Mutational analysis of a nanobody against a SAV-6107-like HEPN domain protein

The target was a SAV-6107-like HEPN domain-containing protein from Actinomycetes, possibly a single domain of it. Its site combined a helical surface, bearing small and aliphatic side chains among several arginines, with a loop rich in threonine, proline, serine and arginine.

Target sequence: MSAAPSHPYPATPSPPLRPRRHVPPSATVMELLDRAQASLLYASQADQVGERYVLAHLAGLRAAAAVLAARTTPARSSRPRSVWEVLPTLAPELTEWAVFFAASARQRAAVERGDRVLPAREADDLVRQAEAFIEVVQDALGVPRTFVRPDYLAPVTPLARHAGR

Starting nanobody: QVQLVESGGGLVQAGGSLRLSCAASGYTGDIFIVGWFRQAPGKEREGVAAMNLGGGSTLYADSVKGRFTISRDKGKNTVYLQMDSLKPEDTATYYCAALFVDEDDWLVFHWGQGTQVTVSS

A model of the two together, with the target as the first chain:
């Protein structure tokens, strides 16, 4: 479901100007996205494979929480629900991502218990997938993505589009 | 841990008004829906009114539209339910609830203890 990135800096005028009133994302949404980016940065810097995996998963979770914060329609049901079951109901275009992170959640639980030793490649893959997911969420919510790296979040390693292997 | 405390319930005659308050303390930054539920004797708990703190959207049960208004105090952790034109059918225990995402990937409510509203005919 992830899309290839578009041109980073389109300088050209686009289709006819539209007098649109874009409602900026709320402070809660932006805070959650900032936390997602922070977790992604910490994951990319983590030397321990298990820690890298857990932090990358948390980055994905915080990005999903931003979608929920932006789009959750108040409902009458009070039952606890998995974020990954709710996400497709609010953002059907993210369904495959929800399936992916639901599986990641099960692996994360095993890693946190100390029951699993993961190959580094699996943690590195989750970092790349979380980065891609954050970008897809930013697009879905209308948040600029190319400059979501304030000085205090600057990565030690490149986190732009993908880490590349 | 989040704690929610309701106040403002009581006894009122039909046609009257009440304003419920829900004060939150100790909450995380992840709460993004706050709402009011009610439960009448012998009935299931039902949603009454809710507000998305992120986008500001609201939802009301059909039975209360035009009579109840949910609002929040900007800069405080307090949400209100203004209840006008009260009917005996509105008699219930009213609960404040806050929705958040926990660290185990769950979407959960924290609940207050409830406040009683009784509308006499």
């Amino acid at each position: 479901m992830s899309a290839a990135p578009s041109h980073p800096y389109p300088a050209t005028p686009s289709p006819p100007l539209r007098p649109r009133r874009h409602v900026p994302p709320s402070a809660t949404v932006m805070e959650l996205l900032d936390r997602a980016q922070a977790s992604l940065l910490y994951a990319s810097q983590a030397d321990q494979v298990g820690e890298r995996y857990v932090l990358a998963h948390l980055a994905g979770l915080r990005a999903a929480a931003a979608v929920l914060a932006a789009r959750t329609t108040p409902a009458r049901s009070s039952r606890p629900r998995s974020v990954w079951e709710v996400l497709p109901t609010l953002a059907p275009e993210l369904t495959e991502w929800a399936v992916f992170f639901a599986a990641s959640a099960r692996q994360r639980a095993a890693v946190e218990r100390g029951d699993r030793v993961l190959p580094a490649r699996e943690a590195d893959d989750l970092v790349r997938q979380a980065e891609a997911f954050i970008e897809v969420v930013q697009d879905a919510l209308g948040v600029p993505r190319t400059f979501v790296r304030p000085d205090y979040l600057a990565p030690v390693t490149p986190l732009a589009r993908h880490a590349g292997r | 841990q989040v704690q929610l405390v309701e106040s403002g319930g009581g006894l009122v005659q039909a046609g009257g008004s009440l304003r419920l308050s829900c004060a939150a303390s100790g909450y995380t930054g992840d709460i993004f829906i706050v709402g009011w539920f009610r439960q009448a004797p012998g009935k299931e708990r039902e949603g009454v009114a809710a507000m998305n703190l992120g986008g500001g959207s609201t939802l009301y049960a059909d039975s209360v539209k035009g009579r109840f208004t949910i609002s929040r105090d900007k800069g405080k952790n307090t949400v209100y339910l203004q209840m006008d034109s009260l009917k005996p059918e509105d008699t219930a225990t009213y609960y404040c609830a806050a929705l958040f995402v926990d660290e185990d990937d769950w979407l959960v409510f924290h609940w207050g203890q409830g406040t009683q509203v009784t509308v006499s005919s």

Residues were numbered sequentially along each chain, without an antibody numbering scheme. All structures and binding outcomes were computed predictions, unsupported by any affinity measurement.

In the starting model, D105 of the nanobody's CDR3 hydrogen-bonded to target H57 and W84 and formed a salt bridge with target R108. CDR2 met the start of the target loop, while CDR1 reached target R35, L68 and A69. Each variant was made from, and compared with, the best nanobody so far, termed the parent.

1. D30G/L107P gave a much poorer predicted binder. In the parent, binder D30 formed a salt bridge with target R35, while binder L107 lay against target L68 and V86 and paired its backbone with that of target R81. The variant could not be placed reliably. Glycine has no charge and proline no backbone NH, so either mutation could have been responsible.

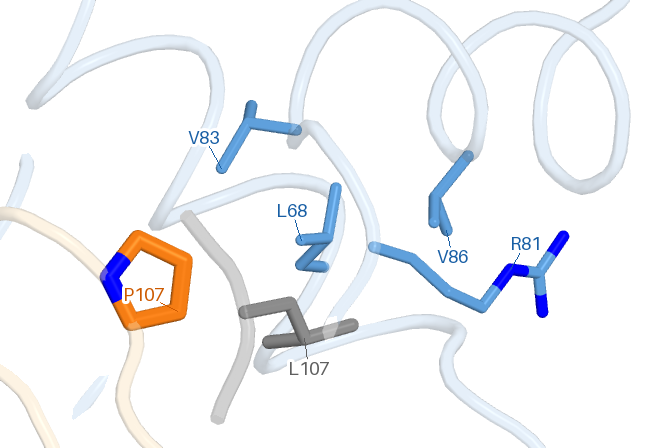
L107P overlaid on the parent's pose near target L68, R81 and V86, with the old side chain gray, the new one orange and target residues blue. Dashes in these pictures mark polar contacts in a single prediction; the discussion ignores those that don't recur across predictions.

2. N52R/D102E was predicted to weaken binding greatly. Binder N52 had hydrogen-bonded to the backbone of target A69 and T72, whereas binder D102 only grazed target L61. No dependable binding mode emerged. Arginine may have been too long for the space asparagine occupied, although the mutations were not separated.

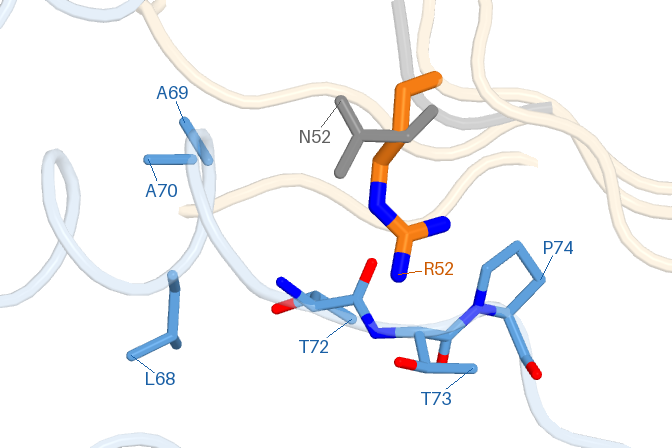
N52R overlaid on the parent's pose beside target A69, T72 and P74.

3. With N52P/S57Y/D105G, predicted affinity was lower. The mutations removed the binder N52 amide and the D105 carboxylate, which had engaged target H57, W84 and R108; binder S57 had scarcely reached target P74. Losing those polar groups was a plausible cause, but the variant's placement was uncertain.

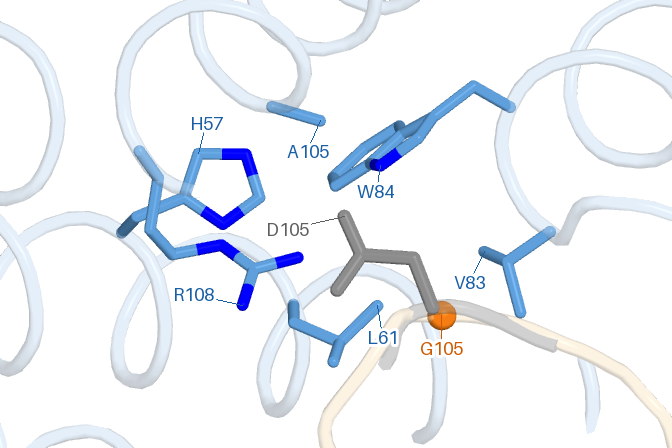
D105G with target H57, W84 and R108.

4. S57R was predicted to strengthen binding. Where serine had only brushed target P74, arginine hydrogen-bonded to the backbone of target A70 and T72. Its length and hydrogen-bond donors probably let it reach carbonyls exposed where the helix gave way to the loop. This variant became the parent.

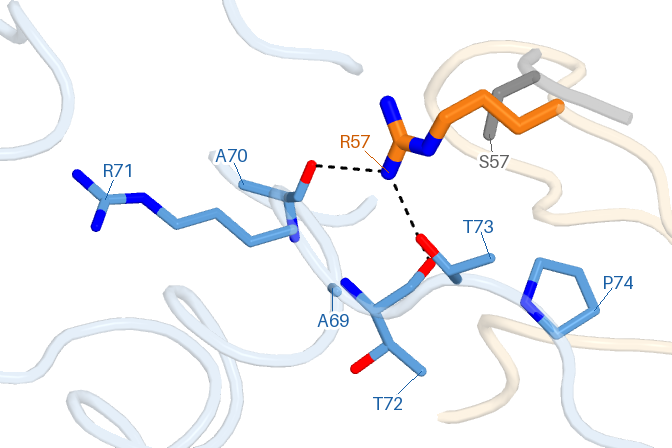
S57R with target A70, T72 and P74.

5. F32I/L59P left predicted affinity about the same. Binder I32 kept the phenylalanine's contacts with target L68 and A69 and added A65, suggesting that this patch did not require an aromatic ring. Binder P59 retained target P74 but lost A75. Elsewhere, binder L53 gained contact with target T28, while binder Y27 lost its hydrogen bond to target R35. The parent was retained.

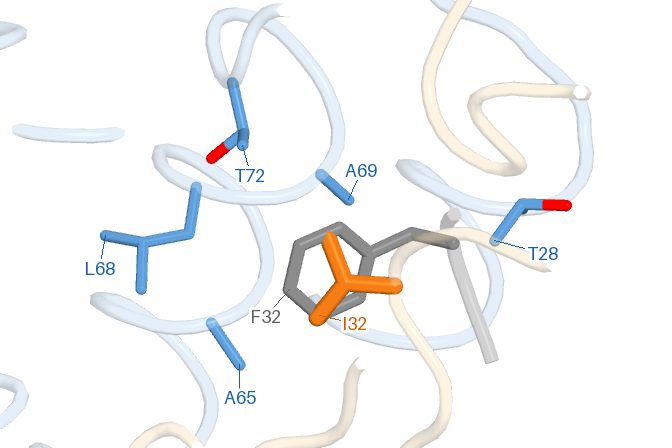
F32I with target A65, L68 and A69.

6. G54S produced a far poorer predicted binder. Binder G54, in CDR2, had made only marginal contact with target S26, and the variant had no reliable modelled position. The contacts did not explain so large an effect from so small a side chain.

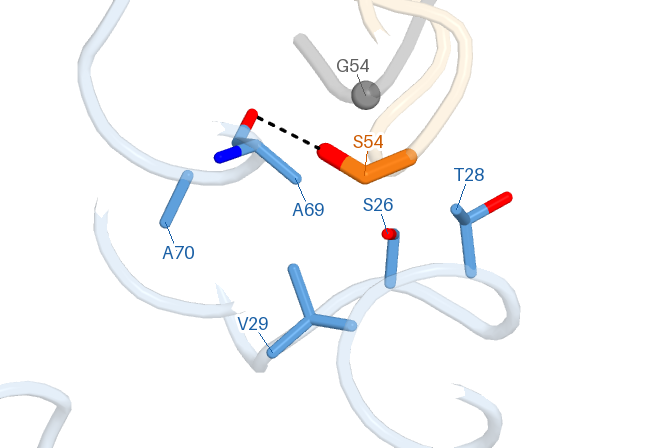
G54S with target S26, T28 and A69.

7. G29P/L59Q made little difference to predicted binding. In CDR1, P29 rested against target R35, where glycine had skimmed target T28 and E31, and the hydrogen bond from binder Y27 to target R35 disappeared. Binder Q59 lay against target T73 and P74 instead of P74 and A75, suggesting a tolerant position. Neither mutation was kept.

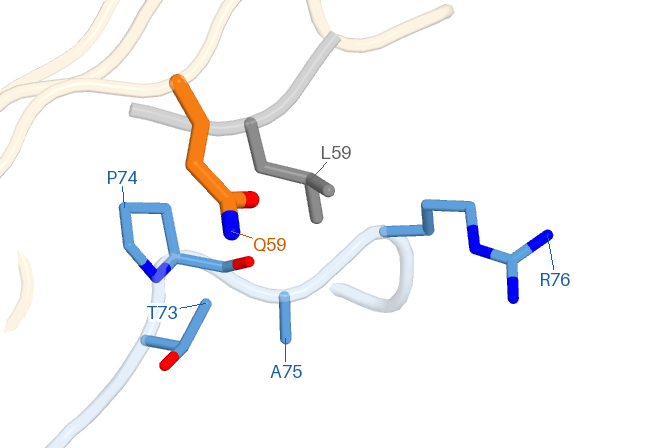
L59Q with target T73, P74 and A75.

8. For I31V/E103D/W106E, predicted affinity was essentially unchanged. Binder position 31 still had slight contact with target T28, and position 103 kept its backbone hydrogen bond to target R108. Binder W106 had covered target P80, R81 and S82, which glutamate only grazed, so that packing appeared dispensable here. The S57R design remained the parent.

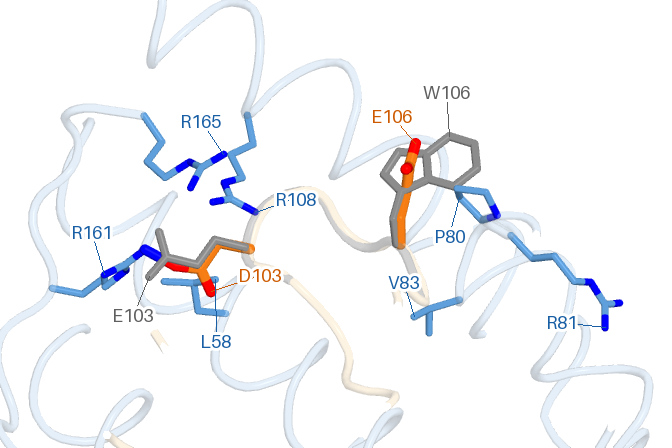
W106E and E103D with target P80, R81 and R108.

9. I31S/R57Y was predicted to weaken binding sharply. Binder I31 had hardly contacted target T28, but R57 had supplied hydrogen bonds to the backbone of target A70 and T72. No convincing complex was obtained. Tyrosine may have been unable to replace those bonds, though I31S could also have disturbed CDR1.

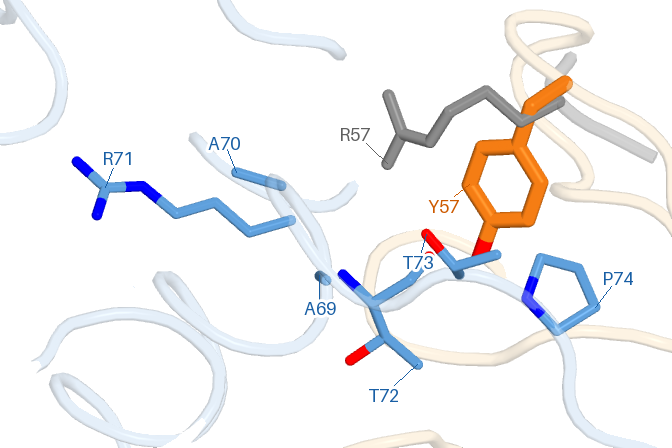
R57Y overlaid on the parent's pose near target A70, R71 and T72.

10. R57D/D105I/L107Q was a much poorer predicted binder. It removed the donors at binder position 57, the carboxylate facing target H57, W84 and R108, and the leucine lying against target L68, V83 and V86. Each mutation plausibly mismatched its surroundings, but the variant could not be positioned reliably and their effects were inseparable.

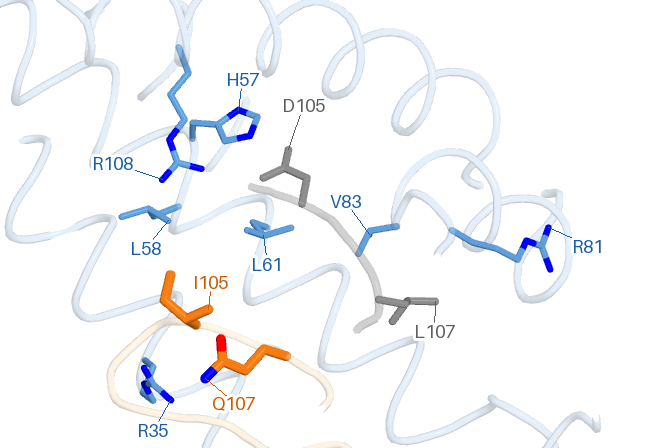
D105I and L107Q overlaid on the parent's pose near target H57, R81, V83 and R108.

11. D30F/N52S/L59M lowered predicted affinity substantially. Binder D30 had paired with target R35, binder N52 had bonded to the backbone of target A69 and T72, and binder L59 had rested on target P74 and A75. The new geometry was uncertain. Since position 59 had tolerated other residues, the lost charge or shortened polar side chain seemed likelier causes.

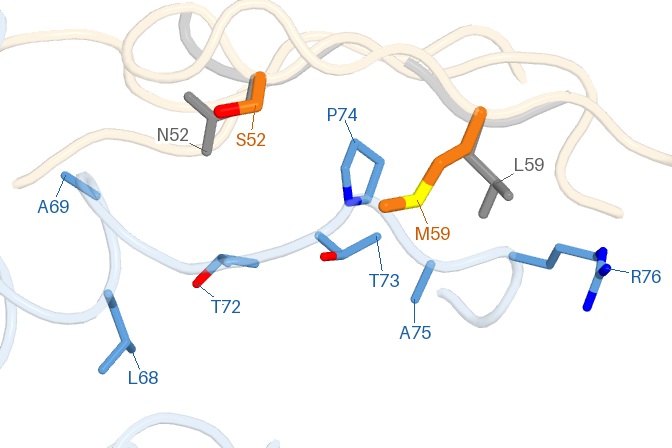
L59M and N52S overlaid on the parent's pose near target A69, T72, P74 and A75.

12. G55N/W106E gave a far better predicted binder. Binder G55 had lacked a stable contact, whereas asparagine lay against target A70 and hydrogen-bonded to the backbone of A70 and T72. Binder E106 again gave up most packing against target P80 to S82. Elsewhere, binder D30 gained a salt bridge with target R62, and binder F109 and W111 left target S78. The neutral result of variant 8, which included W106E, made the new amide an attractive explanation, but neither mutation was tested alone. Both were carried forward.

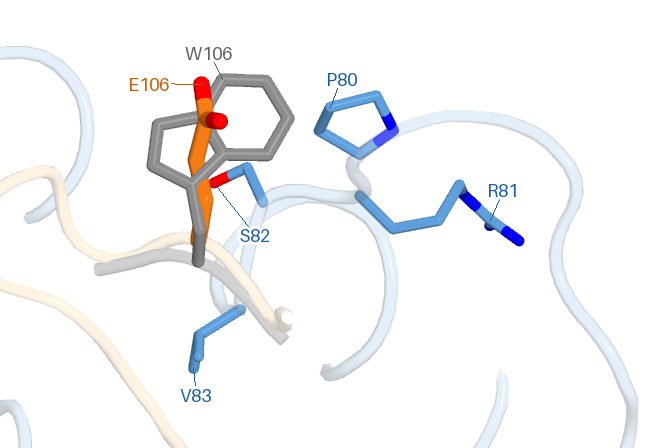
W106E with target P80, R81 and S82.

13. With I33L/G54S/F109Y, predicted affinity was higher. Binder L33 settled against target P74, which isoleucine had only brushed. Binder S54 hydrogen-bonded to target S26, as the glycine backbone had, and added packing against target A69. Binder Y109 reached target S78, where phenylalanine had lacked a stable contact, and binder Y27 gained a hydrogen bond to target E31. Given variant 6, the effect of G54S apparently depended on context, perhaps the neighbouring N55 or the accompanying mutations. This variant became the parent.

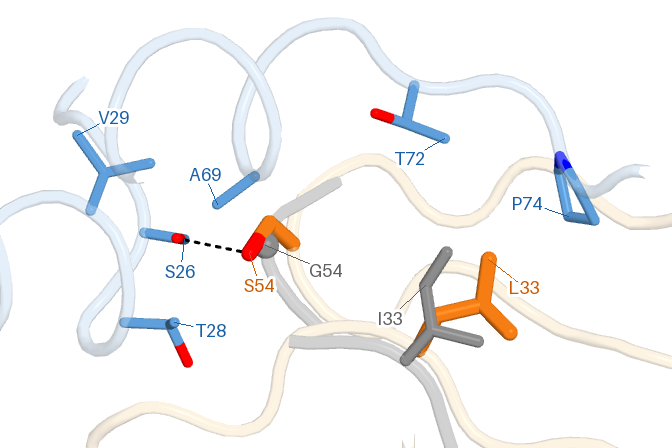
G54S and I33L with target S26, A69 and P74.

14. Y27N/Y109T was predicted to weaken binding severely. Binder Y27 had hydrogen-bonded to target E31 and R35 and lain against R35, which the shorter asparagine scarcely reached. Binder T109 lost the contact with target S78, as did framework residues F37 and W111, and binder D104 approached the like-charged target E112. These changes presumably outweighed a new salt bridge between binder E103 and target R62.

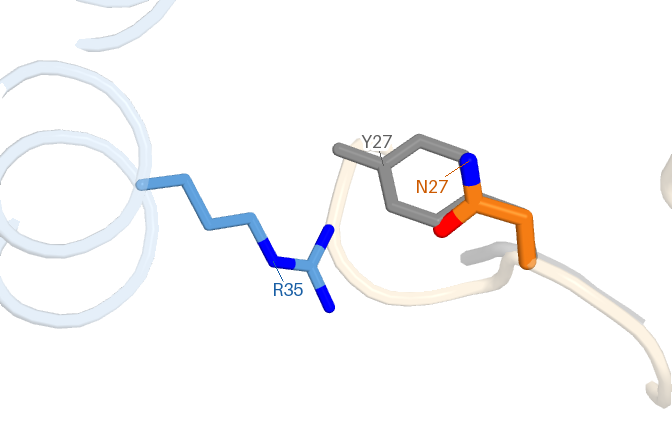
Y27N beside target R35, with the parent overlaid on the variant's pose.

15. S54D/L107Y resulted in much lower predicted affinity. Local contacts did not explain this: binder D54 still engaged target S26 and A69, while binder Y107 kept the leucine's contacts and added a hydrogen bond to target T72. However, binder Y27 lost its hold on target E31 and R35, and binder E103 again paired with target R62, suggesting an unfavorable shift across the interface.

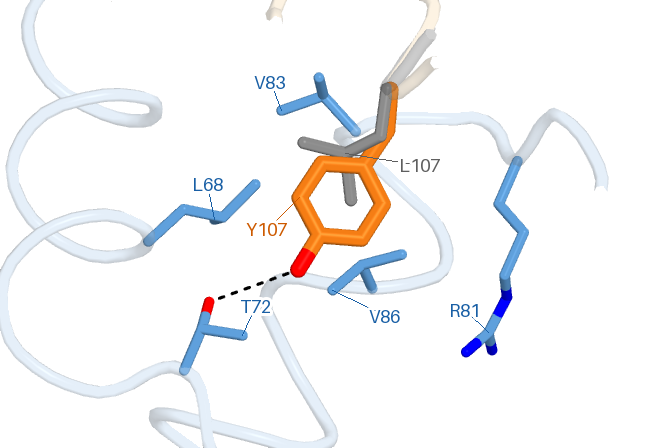
L107Y with target L68, T72, R81 and V86.

The best design overall was variant 13, carrying I33L/G54S/G55N/S57R/W106E/F109Y. It was a far better predicted binder than the starting nanobody, and its interface was modelled with confidence.

Final nanobody: QVQLVESGGGLVQAGGSLRLSCAASGYTGDIFLVGWFRQAPGKEREGVAAMNLSNGRTLYADSVKGRFTISRDKGKNTVYLQMDSLKPEDTATYYCAALFVDEDDELVYHWGQGTQVTVSS

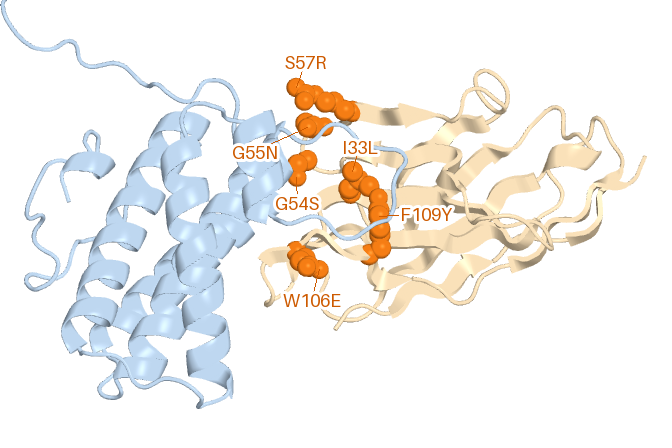
The final complex, with the target pale blue, the nanobody pale orange and side chains differing from the start as orange spheres.

Taken together, the predictions favored CDR2 hydrogen-bond donors facing the target backbone from A69 to T72: asparagine at binder positions 52 and 55, and arginine at 57. They also favored keeping binder Y27 and an acidic D30 beside target R35, binder D105 among target H57, W84 and R108, and binder L107 against target L68 and V86. Hydrophobic residues at binder positions 32, 33 and 101, and aromatic residues around target S78, completed the interface. Most of these preferences were inferred from contacts and combined mutations; only S57R was an isolated gain.

Binder positions 59 and 106 appeared tolerant, while serine at 54 was acceptable only in context. The predictions disfavored variants that replaced binder Y27, D30, N52, R57, D105 or L107, and additional contacts did not ensure higher predicted affinity when established ones were lost.